Nanobody replacements at a mixed hydrophobic and acidic site on a DUF1508 protein

The site on this DUF1508 domain-containing protein from Burkholderiales posed a mixed chemical problem. A binder had to cover hydrophobic side chains, accommodate nearby acidic ones and supply hydrogen-bond partners for the backbone of a strand. All structures and binding effects described here came from computation, and none was measured.

Target sequence: MIVRFNIDPFEDGQFEYRVTHEGEDLFADAGLSGIEECIAAATDGLGRDAVAAEVAYKGIVSGTYALASLALVSAQIAEHALQTTTAIEEVSHTRDADS

Starting nanobody: QVQLQESGGGLVAAGGSLRLSCAASGNVSSINYRGWYRQAPGKERELVASITVFGGTKYADSVKGRFTISRDNAKNTVYLAMASLKPEDTAVYYCAAARFISRYIGRPLESSIDYWGQGTQVTVSS

In silico complex, binder last:
């Protein structure tokens, strides 16, 4: 089973996540301090029965990772998620400004 | 249309052990979260332990190392093994189930619980 971590900004520099599978919401959390904390908390909610998660920040997917990677390298996954979304948003704003 | 039935409560001496069971019936395939809550007289109901459809577990700090939540999917049953019981553990214990559990800073919101059992009394004598 591959789930999706849907990570979004929350109030005052905080973050929230929703874990979904095939469009169905499974569980969520809010008020977290960062993207990495969201990945760590969502991974803890999976236990050993899930095999991988797709990570999305602000609706933009940055990768699909095995459970071991989510637990072991969550900081790098979080940084990649932030960089991917930032890059896509920058291109989108540039395209809108040029038109 | 999920029914939850607790069993296994009772009176036990301090330091003793009990195992609570919560059998689920009805449309159980939609349940993604199972939990045990407790309410002592004059106190708010609190989370004791939870388990997700994926097997992820959470415990209240007051029970870590003493209580274990587990599940038997073939029987649609979750268990709470309670060891090293203290008088402070005296409460009515409720099992809970949700299709979708929402949390705030790790604490599950009771408003997202869809189904509750009727409760089973655990009394720990000193």
């Amino acid at each position: 089973m591959i789930v999706r971590f849907n990570i979004d900004p929350f109030e005052d520099g905080q973050f929230e996540y929703r874990v979904t599978h095939e469009g169905e919401d499974l569980f969520a959390d809010a008020g977290l301090s960062g993207i990495e904390e969201c990945i760590a908390a969502a991974t803890d909610g999976l236990g050993r029965d899930a095999v991988a998660a797709e990570v999305a920040y602000k609706g933009i997917v940055s990768g699909t990772y095995a459970l071991a990677s989510l637990a072991l390298v969550s900081a790098q996954i979080a940084e990649h998620a932030l960089q991917t979304t930032t890059a896509i948003e920058e291109v989108s704003h540039t395209r809108d400004a040029d038109s | 249309q999920v029914q939850l039935q607790e069993s296994g409560g009772g009176l036990v001496a301090a330091g003793g052990s009990l195992r609570l069971s919560c059998a689920a019936s009805g449309n159980v395939s939609s349940i993604n979260y199972r939990g045990w809550y407790r309410q002592a007289p004059g106190k708010e109901r609190e989370l004791v332990a939870s388990i997700t459809v994926f097997g992820g577990t959470k415990y209240a700090d007051s029970v870590k190392g003493r209580f274990t939540i587990s599940r038997d999917n073939a029987k649609n049953t979750v268990y709470l093994a309670m060891a090293s019981l203290k008088p402070e553990d005296t409460a009515v214990y409720y099992c809970a189930a949700a299709r979708f559990i929402s949390r705030y800073i790790g604490r599950p919101l009771e408003s997202s619980i869809d189904y509750w059992g009727q409760g089973t009394q655990v009394t720990v004598s000193s």

Residues were numbered sequentially along each chain, without an antibody numbering scheme. In the starting model, the nanobody's CDR3 ran along the target strand from Asp25 to Gly31, held largely by backbone hydrogen bonds. In CDR2, Phe54 lay in a hydrophobic patch formed by target Met1, Val3, Leu26, Phe27, Leu46 and Ala50, while framework Arg71 made a salt bridge with target Asp49. Each round applied replacements to the current lead, the best nanobody up to that point, and was judged against it.

Round 1. The variant p.Gly55Thr + p.Gly56Asn + p.Ile101Val was predicted to bind worse and was not kept. Both CDR2 glycines had skimmed the target loop at Leu46 and Gly47, while CDR3 Ile101 had rested on target Phe27 and bonded backbone to backbone with Ala28. The variant could not be placed reliably. Crowding in CDR2 or reduced cover of Phe27 was plausible, but the replacements could not be separated.

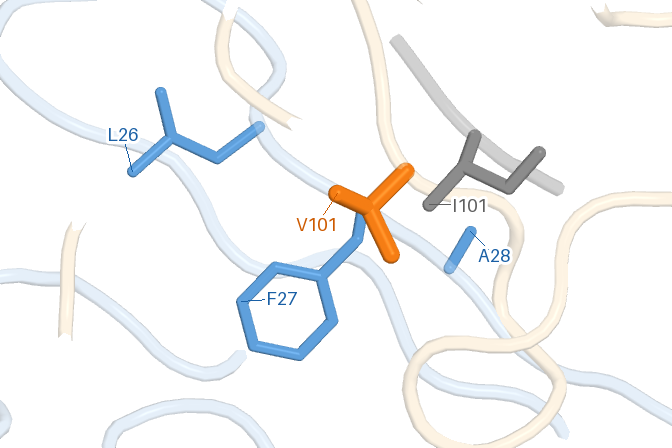
p.Ile101Val laid onto the earlier design's pose near target Leu26, Phe27 and Ala28, with the old side chain gray, the new one orange and target residues blue. Dashes in these pictures mark polar contacts in a single prediction; some don't hold up in repeat predictions, and the text doesn't count them.

Round 2. With p.Phe54Leu + p.Ser102Phe, predicted binding was about the same, and the lead stood. Leu54 kept target Met1, Val3, Leu26 and Leu46, gave up side-chain contact with Phe27, Asp49 and Ala50, and added a backbone bond to Gly47. Phe102 in CDR3, like the serine, only grazed target Ala28. Nanobody Asn32 gained a hydrogen bond to target Glu24 and Val53 reached target Leu26, perhaps offsetting the losses.

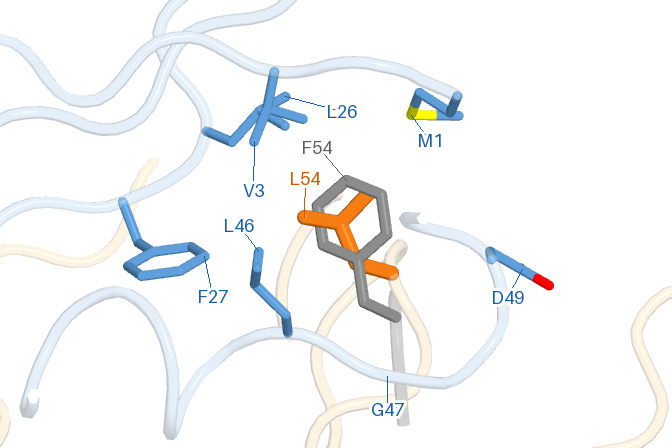
p.Phe54Leu with target Met1, Val3, Leu26, Phe27, Leu46, Gly47 and Asp49.

Round 3. The replacement p.Asn32Val was predicted to bind far more weakly and was dropped. Asn32 in CDR1 had made only marginal contact with target Glu24, Asp25 and Leu26, so its contacts did not explain why the variant lacked a dependable pose. Its polar amide may have suited the acidic surroundings or supported the nanobody's own loops.

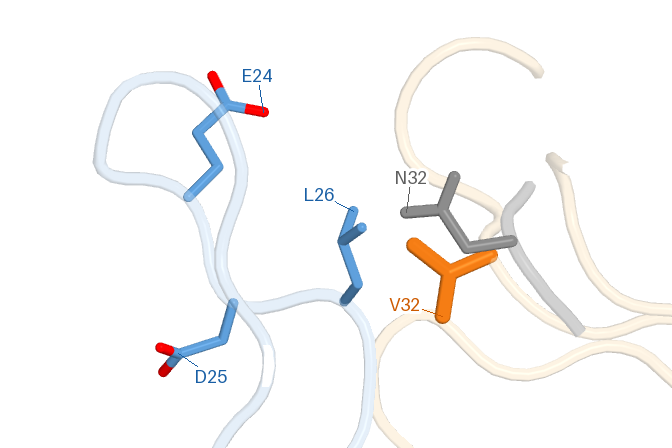
p.Asn32Val beside target Glu24, Asp25 and Leu26.

Round 4. Introduced alone, p.Gly56Ala was predicted to bind more tightly and became the current lead. The glycine had hovered near target Asp44 to Gly47, whereas alanine settled against Gly45 at the end of a helix. A methyl group probably suited the small space over a residue with no side chain. The gain came despite lost hydrogen bonds from nanobody Thr52 to target Gly45 and from the Phe54 backbone to target Asp49.

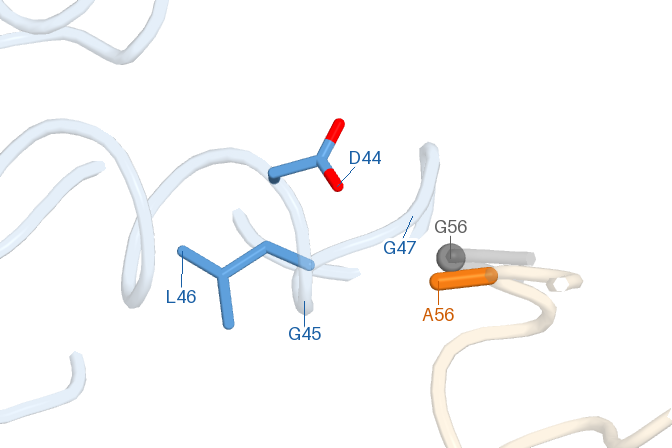
p.Gly56Ala with target Asp44, Gly45, Leu46 and Gly47.

Round 5. The variant carrying p.Thr52Asn was predicted to bind better and took over as lead. Thr52 in CDR2 had been left with little contact to target Gly45, and asparagine restored a hydrogen bond to that backbone. Its longer reach likely bridged a gap that the threonine hydroxyl no longer spanned.

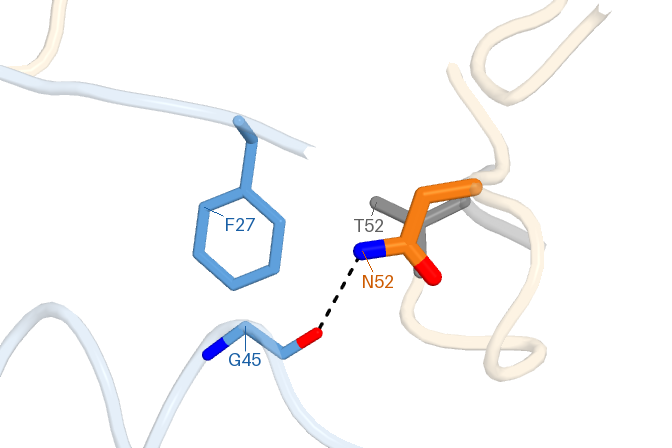
p.Thr52Asn near target Phe27 and Gly45.

Round 6. Together, p.Ser102Gly + p.Arg103Thr were predicted to bind much worse and were discarded. Ser102 had hardly met the target, but Arg103 in CDR3 had lain against target Asp29 and paired its backbone with Ala28 and Ala30. No reliable complex emerged. Glycine may have loosened the loop, or threonine may have covered Asp29 poorly.

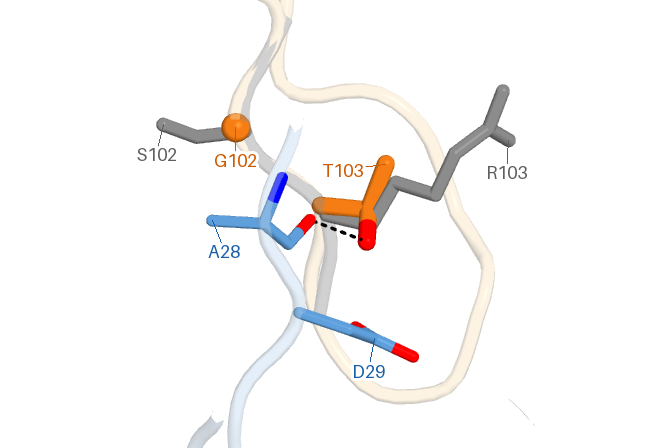
p.Ser102Gly + p.Arg103Thr near target Ala28 and Asp29.

Round 7. The replacement p.Phe100Gly was predicted to bind far more weakly, leaving the lead unchanged. The CDR3 ring had covered target Asp25, Leu26, Phe27 and Ala28, and without it the nanobody's position became uncertain. Removing the whole side chain probably cost both nonpolar contact and loop stiffness.

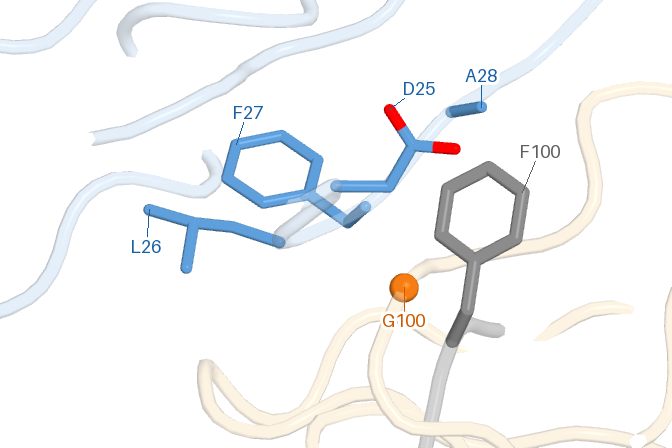
p.Phe100Gly with target Asp25, Leu26, Phe27 and Ala28.

Round 8. With p.Phe54Glu, the nanobody was predicted to bind much worse, and the variant was set aside. Phe54 had occupied the hydrophobic patch around target Met1, Val3 and Leu26, and the glutamate variant found no convincing placement. Burying a carboxylate there, close to target Asp49, would be expected to cost hydration and add repulsion.

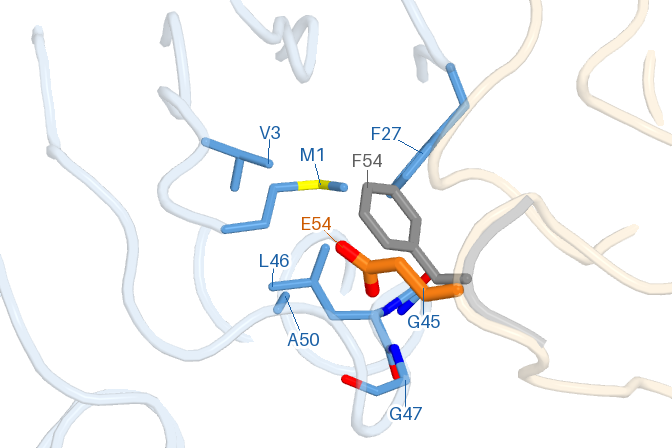
p.Phe54Glu laid onto the earlier design's pose, with target Met1, Val3, Phe27, Leu46 and Ala50 among the residues drawn.

Round 9. At the same position, p.Phe54Trp was predicted to bind far more weakly and was not retained. Tryptophan still met target Met1, Leu26 and Leu46 and added Asp49, but lost Val3, Phe27 and Ala50. The indole was apparently too large to seat properly, suggesting that shape mattered as well as hydrophobicity.

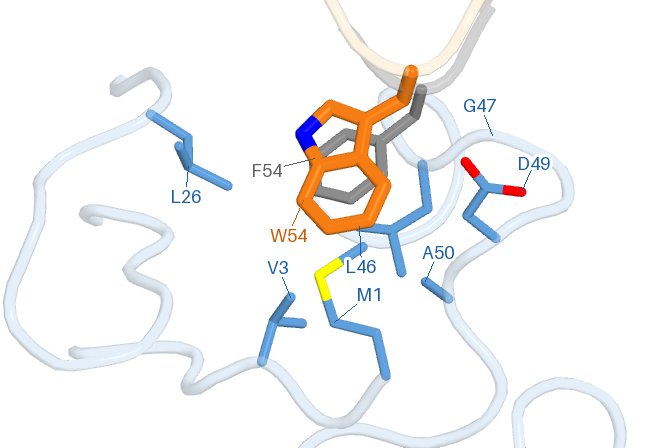
p.Phe54Trp among target Met1, Val3, Leu26, Leu46, Asp49 and Ala50.

Round 10. The charge reversal p.Arg103Glu was predicted to bind worse and was not adopted. Backbone bonds to target Ala28 and Ala30 survived, but the new carboxylate sat close to that of Asp29, making repulsion the likely cause. A salt bridge between nanobody Lys58 and target Asp44 was also lost.

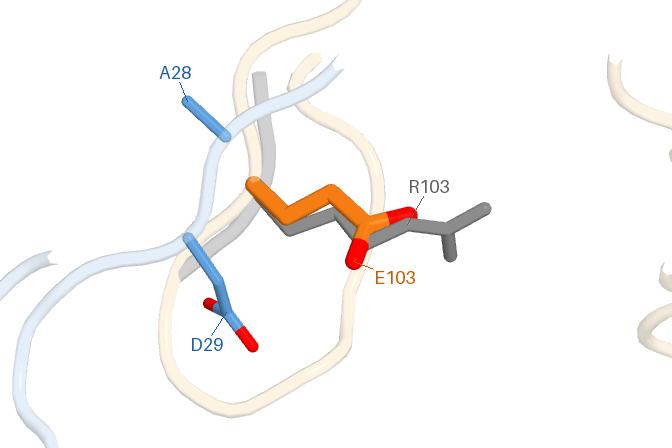
p.Arg103Glu beside target Ala28 and Asp29.

Round 11. The pair p.Phe100Val + p.Arg103Tyr was predicted to bind more tightly and became the current lead. Val100 retained target Asp25 and Phe27 while releasing Leu26 and Ala28. Tyr103 preserved the backbone bonds and lay against target Asp29, so a positive charge was not required there. The nanobody's Lys58 bridge disappeared here too, and the contacts did not explain the gain. Both residues favor extended backbones, which may have helped, but neither was tested alone.

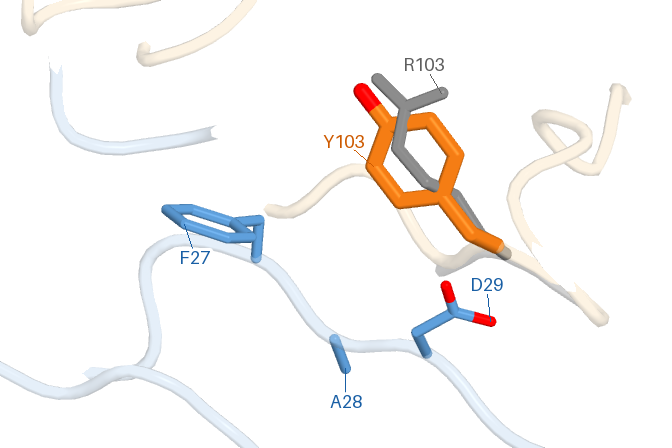
p.Arg103Tyr with target Phe27, Ala28 and Asp29.

Round 12. After p.Ile105Gly, predicted binding was essentially unchanged, and the isoleucine stayed. Glycine lost the contact with target Gly31 but kept the backbone bonds to Asp29 and Ala30, while neighboring nanobody Tyr104 reached target Phe10. This CDR3 position appeared to contribute mainly through its backbone.

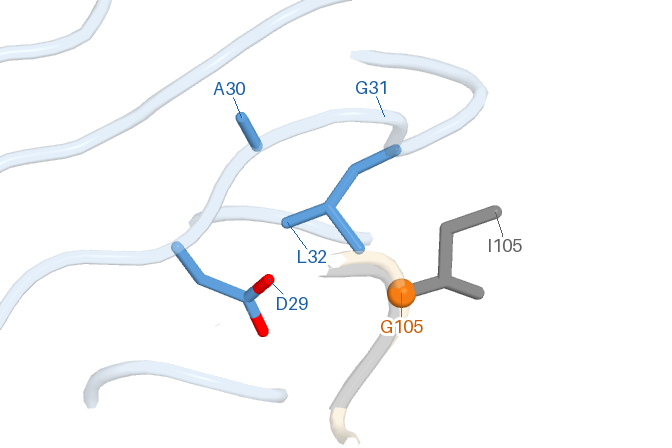
p.Ile105Gly along target Asp29, Ala30, Gly31 and Leu32.

Round 13. The variant p.Val53Thr was predicted to bind about as well as the lead and did not displace it. Val53 in CDR2 had only brushed target Asp49, and threonine made no lasting contact. Exchanging a methyl for a hydroxyl probably mattered little so far from the target.

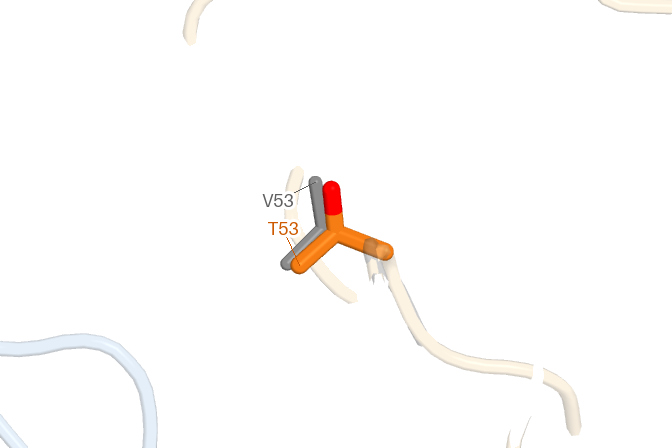
p.Val53Thr, with no target residue close enough to be drawn.

Round 14. In combination, p.Ala56Gly + p.Val100Phe + p.Ile105Arg were predicted to bind far worse and were rejected. Gly56 gave up the contact with target Gly45, Phe100 regained Leu26 and Ala28, and Arg105 added a hydrogen bond to the Gly31 backbone. These extra contacts did not bring tighter predicted binding. Two replacements reversed parts of earlier gains, but the loss could not be assigned to any one.

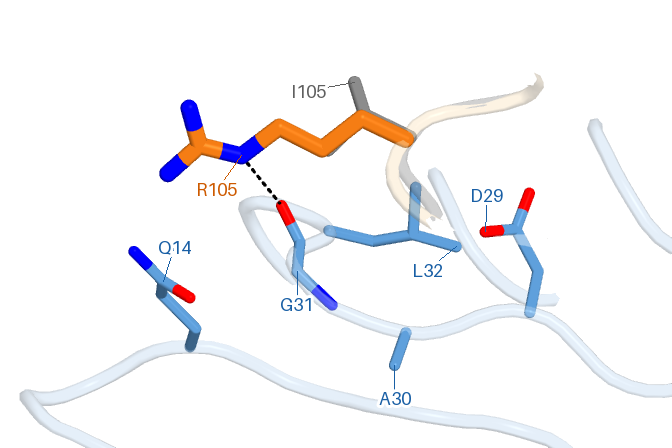
p.Ile105Arg near target Gln14, Asp29, Ala30, Gly31 and Leu32.

Round 15. The variant p.Val100Lys + p.Tyr103Trp was predicted to bind much more weakly and was not kept. Lys100 formed a salt bridge with target Asp25 and touched Leu26, but left Phe27. Trp103 kept the backbone bonds and added contact with target Ala28. An exposed ion pair may have been a poor trade for covering Phe27, although the indole's bulk could equally have been responsible.

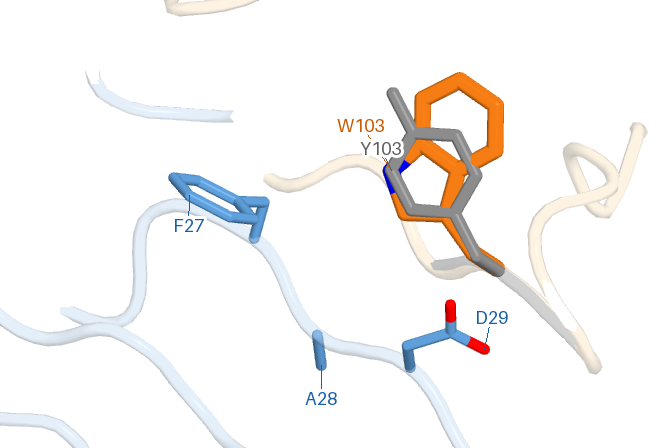
p.Tyr103Trp with target Phe27, Ala28 and Asp29.

Round 16. With p.Ile101Leu + p.Ser102Val, the nanobody was predicted to bind far worse, so the lead stood. Leu101 held the backbone bond to target Ala28, and Val102 remained peripheral. Nanobody Tyr103 gained contact with target Phe27, while Ala56 slipped off target Gly45. Such small shifts did not account for so large a loss; altered branching may have disturbed the shape of CDR3.

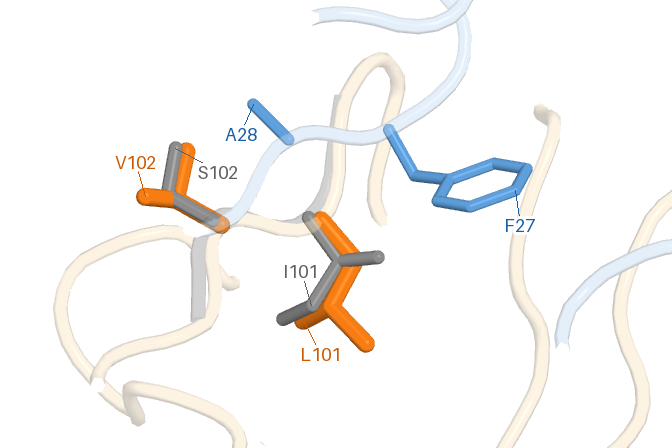
p.Ile101Leu + p.Ser102Val near target Phe27 and Ala28.

Round 17. The replacement p.Phe54Arg was predicted to bind much more weakly and was dropped. The ring's hydrophobic contacts gave way to a complex that could not be modelled with confidence. Although target Asp49 lay nearby, the patch appeared to accept a positive charge no better than a negative one.

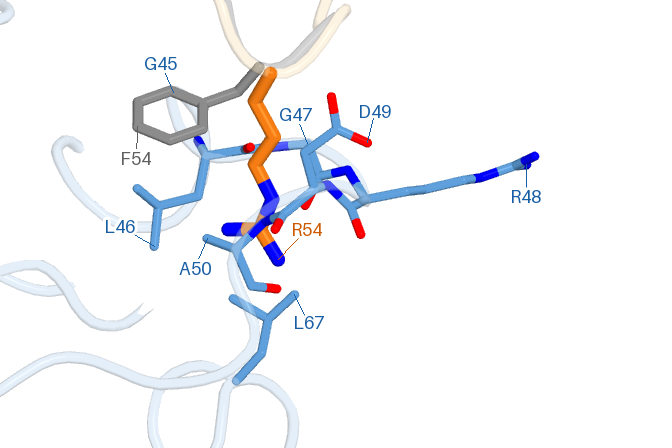
p.Phe54Arg laid onto the earlier design's pose, near target Gly45 through Ala50 and Leu67.

Round 18. The pair p.Ile101Phe + p.Tyr103Asp was predicted to bind far worse and was not carried forward. Both positions kept their backbone bonds, but Asp103 put a negative charge beside target Asp29, and nanobody Val100 lost target Phe27. Repulsion was consistent with round 10, though the larger Phe101 may have contributed.

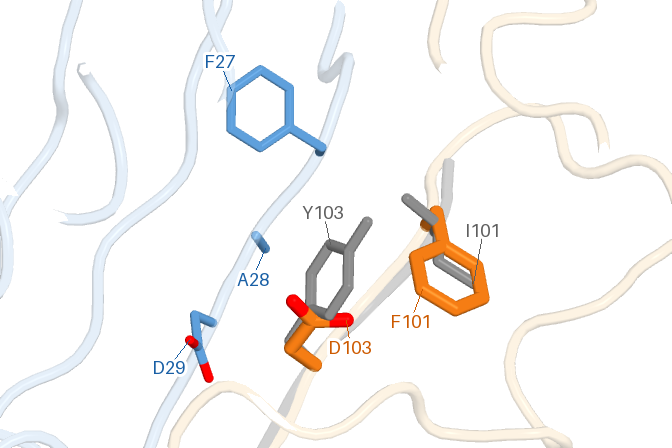
p.Ile101Phe + p.Tyr103Asp with target Phe27, Ala28 and Asp29.

Round 19. The variant p.Phe54Leu + p.Ala56Gly + p.Ser102Leu was predicted to bind better and became the current lead. Leu54 kept target Met1, Val3 and Leu26, released Phe27, Leu46 and Ala50, and formed backbone bonds with Gly47, Arg48 and Asp49. Gly56 and Leu102 made only glancing contact. Nanobody Asn32 and Val53 now rested on target Leu26, and Tyr103 on target Phe27. A smaller side chain and a flexible glycine may have let CDR2 approach the target loop more closely, but no replacement was isolated.

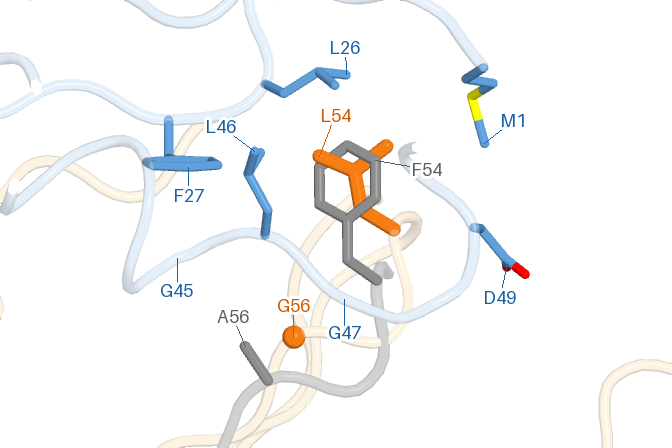
p.Phe54Leu + p.Ala56Gly with target Met1, Leu26, Phe27, Gly45, Leu46, Gly47 and Asp49.

The round 19 design was the best overall. It differed from the start by p.Thr52Asn + p.Phe54Leu + p.Phe100Val + p.Ser102Leu + p.Arg103Tyr, position 56 having returned to glycine. It was predicted to bind far more tightly than the starting nanobody, with a confidently modelled interface.

Final nanobody: QVQLQESGGGLVAAGGSLRLSCAASGNVSSINYRGWYRQAPGKERELVASINVLGGTKYADSVKGRFTISRDNAKNTVYLAMASLKPEDTAVYYCAAARVILYYIGRPLESSIDYWGQGTQVTVSS

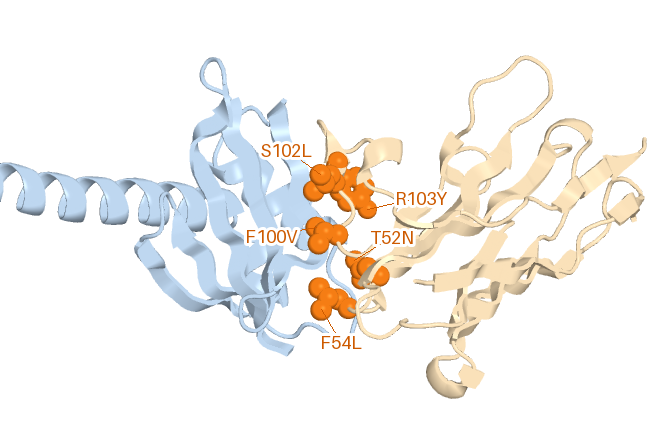
The whole final complex, with the target pale blue, the nanobody pale orange and side chains that differ from the start as orange spheres.

The predictions favored a binder that paired its backbone with the target strand at Ala28 to Ala30 and hydrogen-bonded to Asp29, as nanobody residues 101 and 103 to 106 did. In CDR3, they favored nonpolar cover of target Phe27 by Val100, Ile101 and Tyr103, whereas the side chain at 105 was dispensable. In CDR2, they favored a medium-sized hydrophobic residue at 54 against target Met1, Val3 and Leu26, with leucine in the best design also allowing backbone bonds to the Gly47 to Asp49 loop. Asparagine at 52 reached the target Gly45 backbone, and position 56 was best kept small, as alanine or glycine depending on context. Nanobody Lys58 and Arg71 supplied salt bridges to target Asp44 and Asp49 in the final model.

The predictions disfavored charge or tryptophan at nanobody position 54, an acid at 103 facing target Asp29, glycine at 100 and valine in place of Asn32. Every variant that replaced Ile101 was also predicted to bind worse, though always alongside other replacements. Added salt bridges or hydrogen bonds did not by themselves ensure a predicted gain, and the favored designs combined backbone pairing with nonpolar side chains sized to fit.